A minibinder against a putative pterin-4-alpha-carbinolamine dehydratase

Let's begin with the surface the binder covers: an exposed beta strand, the loop that follows it, and part of a neighbouring helix. It offers backbone groups to pair with and a few hydrophobic side chains, surrounded by polar and charged ones. The target is a putative pterin-4-alpha-carbinolamine dehydratase from Colwellia psychrerythraea, and we approach it with a 92-residue minibinder.

Here is the target: MTVQSNNKLASQVCEACHVDAPKVSDEELKELIGLIPDWVPQVRDNVMMLEREYKFKNYKLAWAFANKVSELAESEFHHPSILLEWGKVTVTWWTHSIGGLHKNDFICAAKTDQLGD

And here is the starting binder: SKEELEEILKAVEEALKNFEEKNYIPIRIEDPEEGGEIEMPYAYSFSSSNKAFSLLVELMKEAYRILRKEGEEVTPENFQKKLKEVVEKKLQ

This is the structural model for those sequences.
């Protein structure tokens, strides 16, 4: 079943996130993750993050995708981890200032999905 | 700390009070003692510090390991009950 992540979240703009902003609630996490079903909530270094792997035929295509993600990050002023490997890019979104997930992370994940047809 | 443990216990008890399996989402947690990433059920609503969250993650790993050793199926309900037991033991 095709998930409708591309319209609702991807059309939104990331907002400034104060250091005191609360992390998304469990109810919000459940709702938002349903809009980006290819992303996995993952705890690394005791921080909840959103992660997705993208596969490509070769390094050059993976590299081009990684550059697109970097451009997205600059345009939103919100930055992910990008792991570039031969034929694979792993993108991880989280909000460092709060040590967890903010709605911005879900917005950026949805926008990333639009880059990686 | 005792304050963080009490906060976690309250969150787990609240999750169990009106338990519904659909309210839990799978998350991945890296556990070197289990040799990799382990999928665990998650549904805790509290606005505590990152320190309390870190403690929760460690207690979730412990609850998971206990269920594995006991040969029990890891379901959201079994996991929450075991997690509660783990937290209560730490408080004593």
């Amino acid at each position: 079943m095709t998930v409708q992540s591309n319209n609702k979240l991807a059309s939104q703009v990331c907002e400034a996130c104060h250091v005191d902003a609360p992390k998304v609630s469990d109810e919000e996490l459940k709702e938002l993750i349903g809009l980006i079903p290819d992303w996995v909530p993952q705890v690394r270094d005791n921080v909840m993050m959103l992660e997705r792997e993208y596969k490509f035929k070769n390094y050059k295509l993976a590299w081009a995708f990684a550059n697109k993600v970097s451009e997205l990050a600059e345009s939103e002023f919100h930055h992910p981890s990008i792991l570039l490997e031969w034929g694979k890019v792993t993108v991880t979104w989280w909000t460092h200032s709060i040590g967890g997930l903010h709605k911005n992370d879900f917005i950026c994940a949805a926008k990333t999905d639009q880059l990686g047809d | 700390s005792k304050e963080e443990l009490e906060e976690i216990l309250k969150a787990v008890e609240e999750a169990l009070k009106n338990f519904e399996e659909k309210n839990y989402i799978p998350i991945r947690i890296e556990d070197p003692e289990e040799g990799g990433e382990i999928e665990m059920p998650y549904a805790y609503s509290f606005s505590s510090s990152n320190k309390a969250f870190s403690l929760l993650v460690e207690l979730m790993k412990e609850a998971y390991r206990i269920l594995r050793k006991e040969g029990e199926e890891v379901t959201p309900e079994n996991f929450q009950k075991k997690l509660k037991e783990v937290v209560e033991k730490k408080l004593q």

Every structure and outcome you'll meet comes from a computer's prediction of the interface, and none from the bench.

At the start, the binder's first strand pairs with the target through the backbone of R28, which hydrogen-bonds to target P41 and V43. The binder's second strand and nearby loop reach target Q42, L29 and D26, while its second helix covers target V43, N46 and M48. I'll always mark target residues as such, so an unmarked residue is the binder's. Each mutant is made from, and compared with, the best design so far, which I'll call the parent.

1. We start with I25→E, and its predicted binding outlook is strongly negative. In the parent, I25 sits on the first strand and leans against target L29. With glutamate there, the model finds no placement it trusts. A carboxylate is a poor partner for leucine, so we have probably traded a hydrophobic contact for the cost of taking a charge out of water.

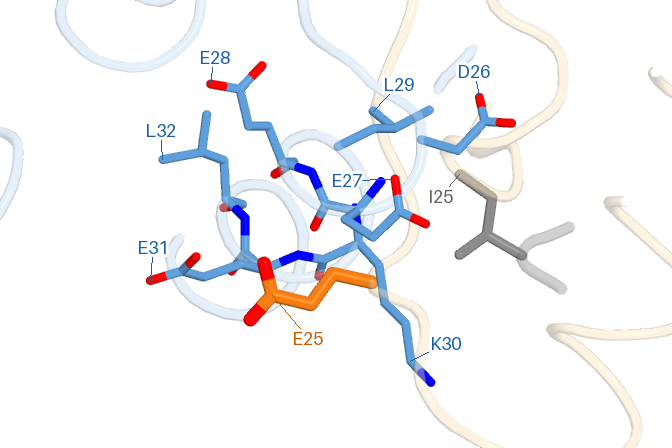
I25→E laid onto the parent's pose near target D26, L29 and K30, with the old side chain gray, the new one orange and the target's residues blue. In every panel, a dashed line is a polar contact in that particular model; some don't hold up in repeat predictions, and the text doesn't count them.

2. Next come I25→T and E30→I together. Against the target, this form is predicted to perform far worse than the parent, and its docking is uncertain. Threonine is branched like isoleucine, but shorter and more polar, so it would offer target L29 less. E30, further along the strand, only grazes target V43 and R44 in the parent. With both changed, we can't divide the blame.

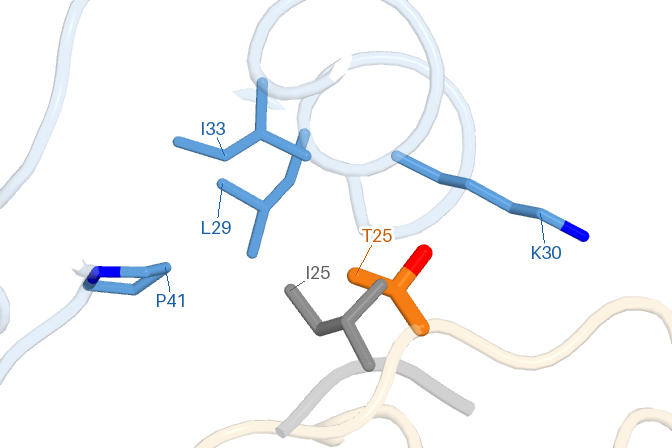
I25→T laid onto the parent's pose, with target L29, K30, I33 and P41.

3. Following F53→Y, the binder is expected to hold the target less tightly. F53 projects from the second helix onto target V43, N46 and M48. Tyrosine adds just a hydroxyl, yet the model can no longer settle on a complex. My inference is that this spot has no room, or no partner, for a polar tip on the ring.

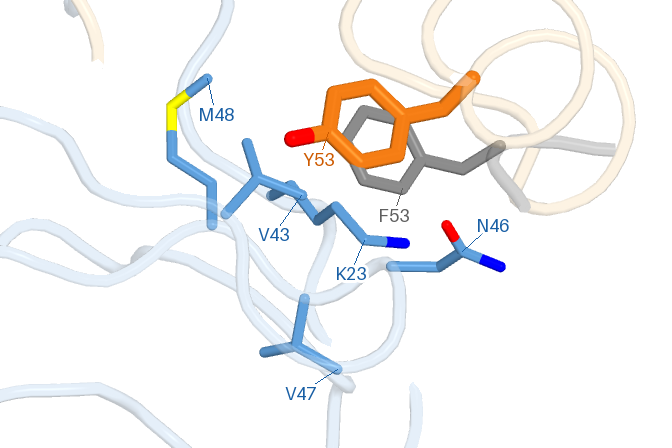
F53→Y among target K23, V43, N46 and M48.

4. For F53→H, the computed outlook is negative. Of phenylalanine's three partners, histidine keeps only a faint touch on target M48. Elsewhere, I27 shifts from target M48 to target V43, and N23 meets target K30. A smaller, more polar ring apparently covers this patch poorly, and the new contacts don't make up for it.

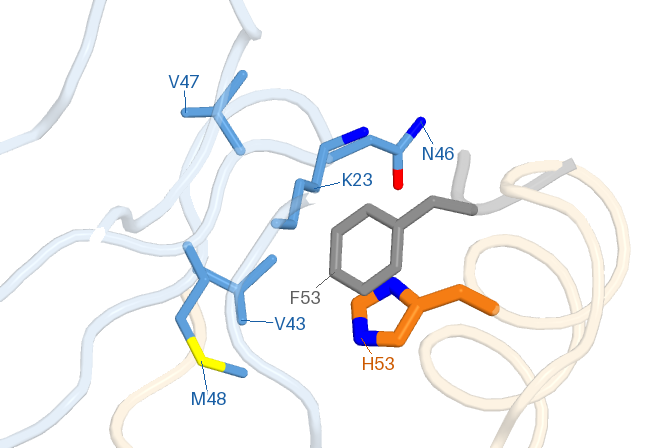
F53→H beside target V43, N46 and M48.

5. Now E58→K, a form predicted to perform on a par with the parent. E58, on the second helix, just brushes target N46, and lysine makes no lasting contact with the target. Reversing the charge changes little, which suggests this position contributes little in this parent. We keep the glutamate.

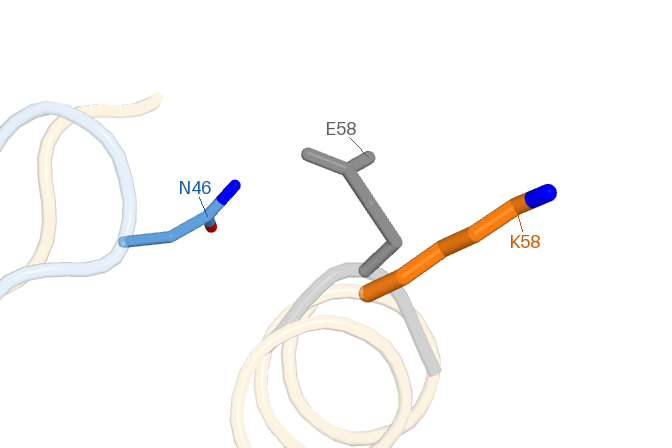
E58→K near target N46.

6. After S54→Y, modelled binding is weaker. S54, also on the second helix, rests against target N46, and the tyrosine mutant has no dependable bound arrangement. Serine fits where two surfaces come close, so a large ring may simply crowd the target's loop.

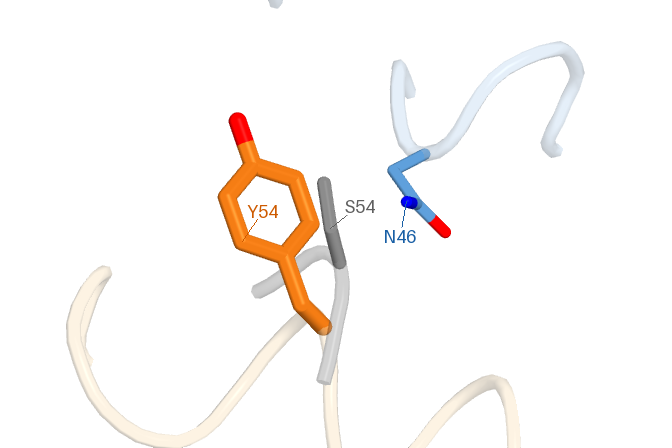
S54→Y next to target N46.

7. Take K22→R with I25→A: the predicted outlook is strongly negative, and the model is unsure where the binder sits. K22 is a loop residue with no persistent target contact in the parent, and arginine preserves its charge. Alanine removes most of the side chain that meets target L29. I suspect position 25, given the glutamate mutant, but this pair doesn't isolate it.

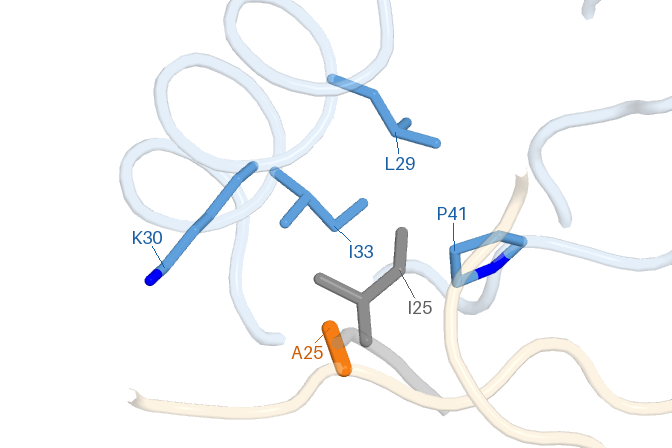
I25→A laid onto the parent's pose, with target L29, K30, I33 and P41.

8. The V57→K form is computed to do far worse than the parent. V57 lies one helical turn from F53 and shares target V43 with it. Lysine leaves us without a credible complex. It is long and charged where valine is compact and nonpolar, and target R44 is nearby, so crowding, charge burial and repulsion could all contribute.

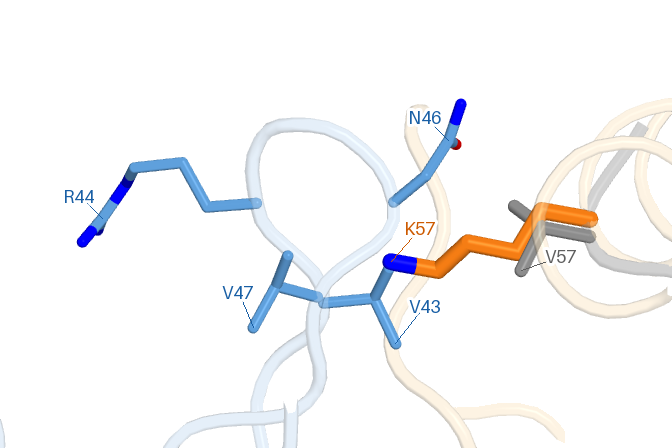
V57→K laid onto the parent's pose, near target V43, R44, N46 and V47.

9. With F53→I, we expect much looser binding. The model cannot place this mutant reliably, so the contacts with target V43, N46 and M48 are all in doubt. Isoleucine is hydrophobic, but evidently that isn't enough. Taken with tyrosine and histidine, it suggests that this site prefers a ring that is broad, flat and entirely nonpolar.

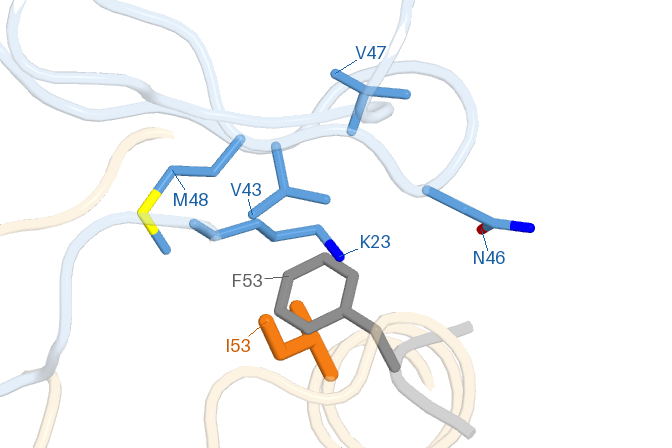
F53→I beside target V43, N46 and M48.

10. Y44→K has a sharply negative outlook in the prediction, with no well-defined docking. In the parent, this loop residue hydrogen-bonds to target D26 through its backbone. Lysine has that backbone too, and might even seem a good match for an aspartate. The known contact doesn't explain the loss.

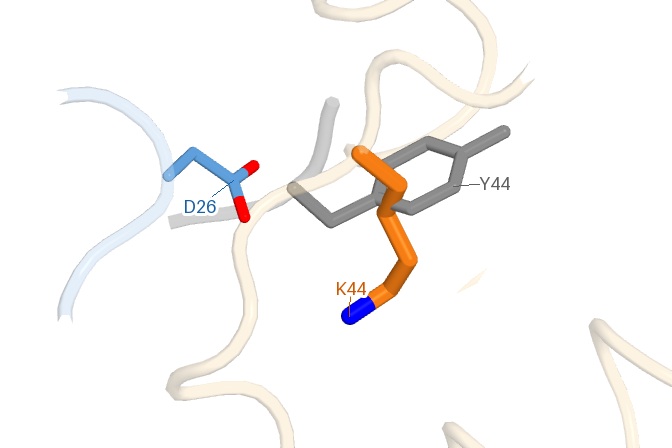
Y44→K near target D26.

11. Now we combine E37→N and Y44→V, and this form is predicted to perform far better than the parent. E37, on the second strand, hydrogen-bonds to target Q42 but sits close to another negative charge, target E51. Asparagine keeps the bond and drops the charge, plausibly relieving repulsion. V44 lacks tyrosine's backbone bond and lightly touches target D26 and K30; that target lysine might be why a positive charge fared badly here. Neither edit is tested alone, so they share the credit, and both go into the new parent.

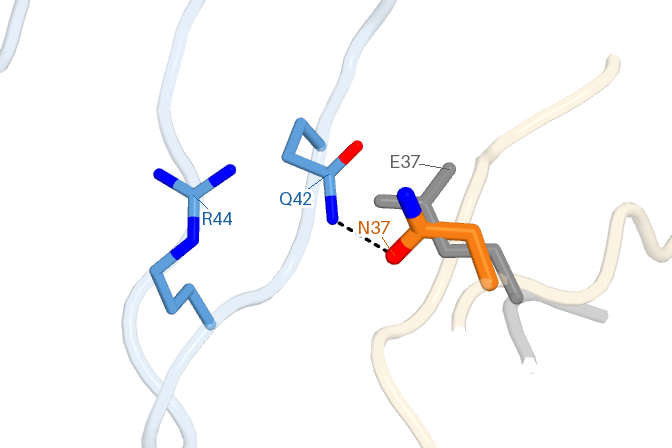
E37→N with target Q42 and R44.

12. Following N37→T, predicted binding weakens. The hydrogen bond to target Q42 fades to a glancing contact. E30 also loses two contacts it makes in this parent, a backbone bond to target V43 and a side-chain contact with target R44, although S47 gains a backbone bond to target D26. Threonine is neutral too, so removing the charge seems to be only part of the story. Asparagine's amide probably supplies the reach as well.

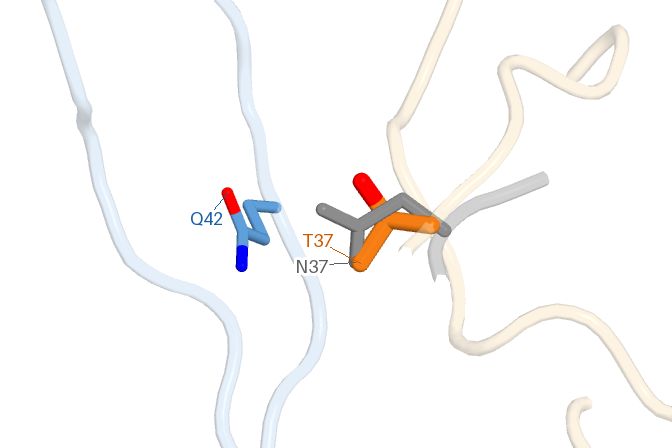
N37→T beside target Q42.

13. For R28→K, the modelled outlook is strongly negative. Lysine keeps the backbone pairing with target P41 and V43 and still lies against target V40 and Q42. What goes is the hydrogen bond to target Q42 and the salt bridge to target E51, both of which arginine makes in this parent. The charge is unchanged, so the likely difference is arginine's longer reach and its forked tip, which can serve two partners at once.

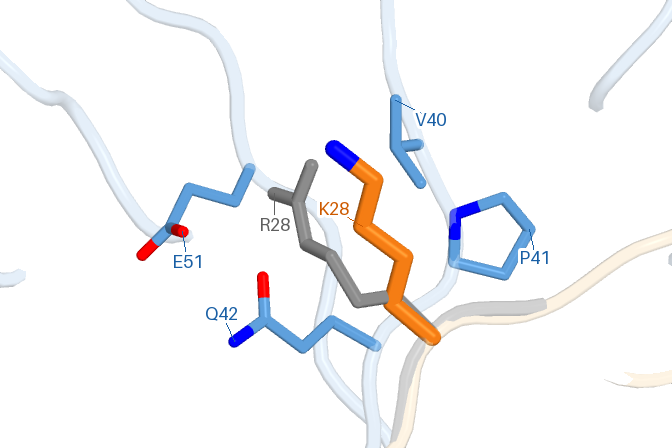
R28→K with target V40, P41, Q42 and E51.

14. The A43→M form is computed to perform better than the parent. A43, on the second strand, has no regular contact with the target, and methionine only skims target D26. That hardly explains the gain. The larger side chain might steady the binder's own structure, but that is a guess. We carry M43 forward in the new parent.

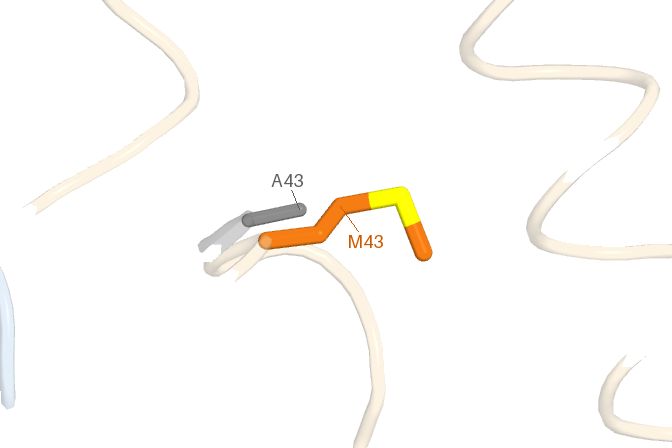
A43→M, with no target residue close enough to be drawn.

15. After I27→L and S45→H, the binder is expected to bind much less tightly. I27, on the first strand, contacts target P41 and M48; leucine keeps both and adds target Q42 and V43. In the loop, serine's slight contact with target D26 gives way to histidine resting on target E27. Meanwhile F53 loses target N46. Either edit could be disturbing the fit, and notice that touching more residues needn't mean a better interface.

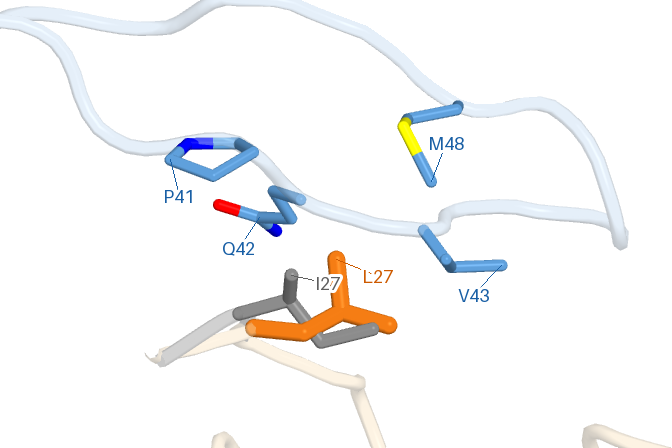
I27→L among target P41, Q42, V43 and M48.

16. I29→Y comes with a strongly negative predicted outlook. Both side chains lie against target V43, and V44 even picks up target E27, so the contacts give no clear reason. Isoleucine's branched shape suits a strand, and a bulky ring may strain the packing next to the paired backbones.

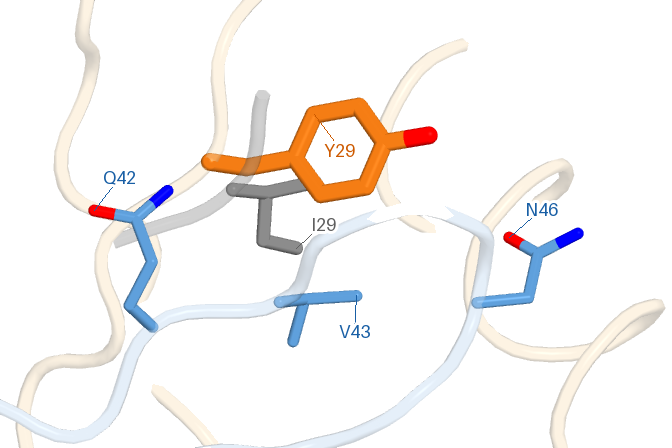
I29→Y near target Q42, V43 and N46.

17. Against the target, the R28→D form is predicted to do far worse than the parent, and no convincing complex emerges. Aspartate is probably too short to reproduce arginine's contacts with target V40 and Q42, and it offers target E51 a like charge in place of a salt bridge. As with lysine, arginine's particular length and tip seem hard to replace.

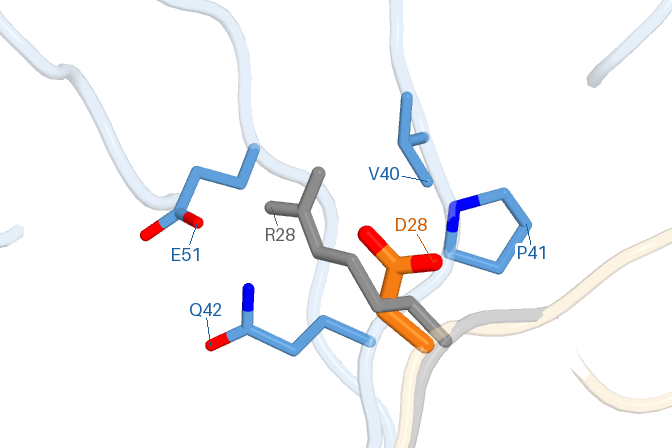
R28→D with target V40, P41, Q42 and E51.

The best design overall is mutant 14, carrying E37→N, A43→M and Y44→V. It is predicted to bind far better than the starting design, and the model is confident of its interface.

Its sequence is: SKEELEEILKAVEEALKNFEEKNYIPIRIEDPEEGGNIEMPYMVSFSSSNKAFSLLVELMKEAYRILRKEGEEVTPENFQKKLKEVVEKKLQ

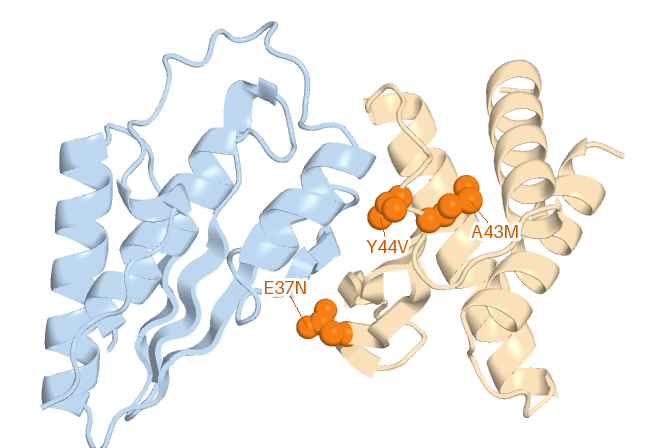
The whole final complex, with the target pale blue, the binder pale orange and the side chains that differ from the start as orange spheres.

So what does this target want? The predictions favor a strand that pairs with target P41 and V43, here through the backbones of R28 and E30, with E30 also forming a salt bridge to target R44. They favor arginine at 28, reaching both target Q42 and E51, and a neutral amide at 37 that bonds to target Q42.

Around that strand, they favor closely fitted hydrophobic side chains: I25 on target L29, I27 on target P41 and M48, and I29, F53 and V57 around target V43. Phenylalanine beats every alternative tried at 53, and serine beats tyrosine at 54, against target N46. Toward the target's helix, Y42 meets target D26 and L29, though it is never edited. Methionine is preferred at 43 for unclear reasons, and valine at 44 is supported only in combination with N37.

They advise against charge at the hydrophobic positions 25 and 57, lysine at 44, bulky rings at 29 and 54, and probably acidic side chains near target E51. And at 28 and 53, even a close chemical relative is predicted to cost binding.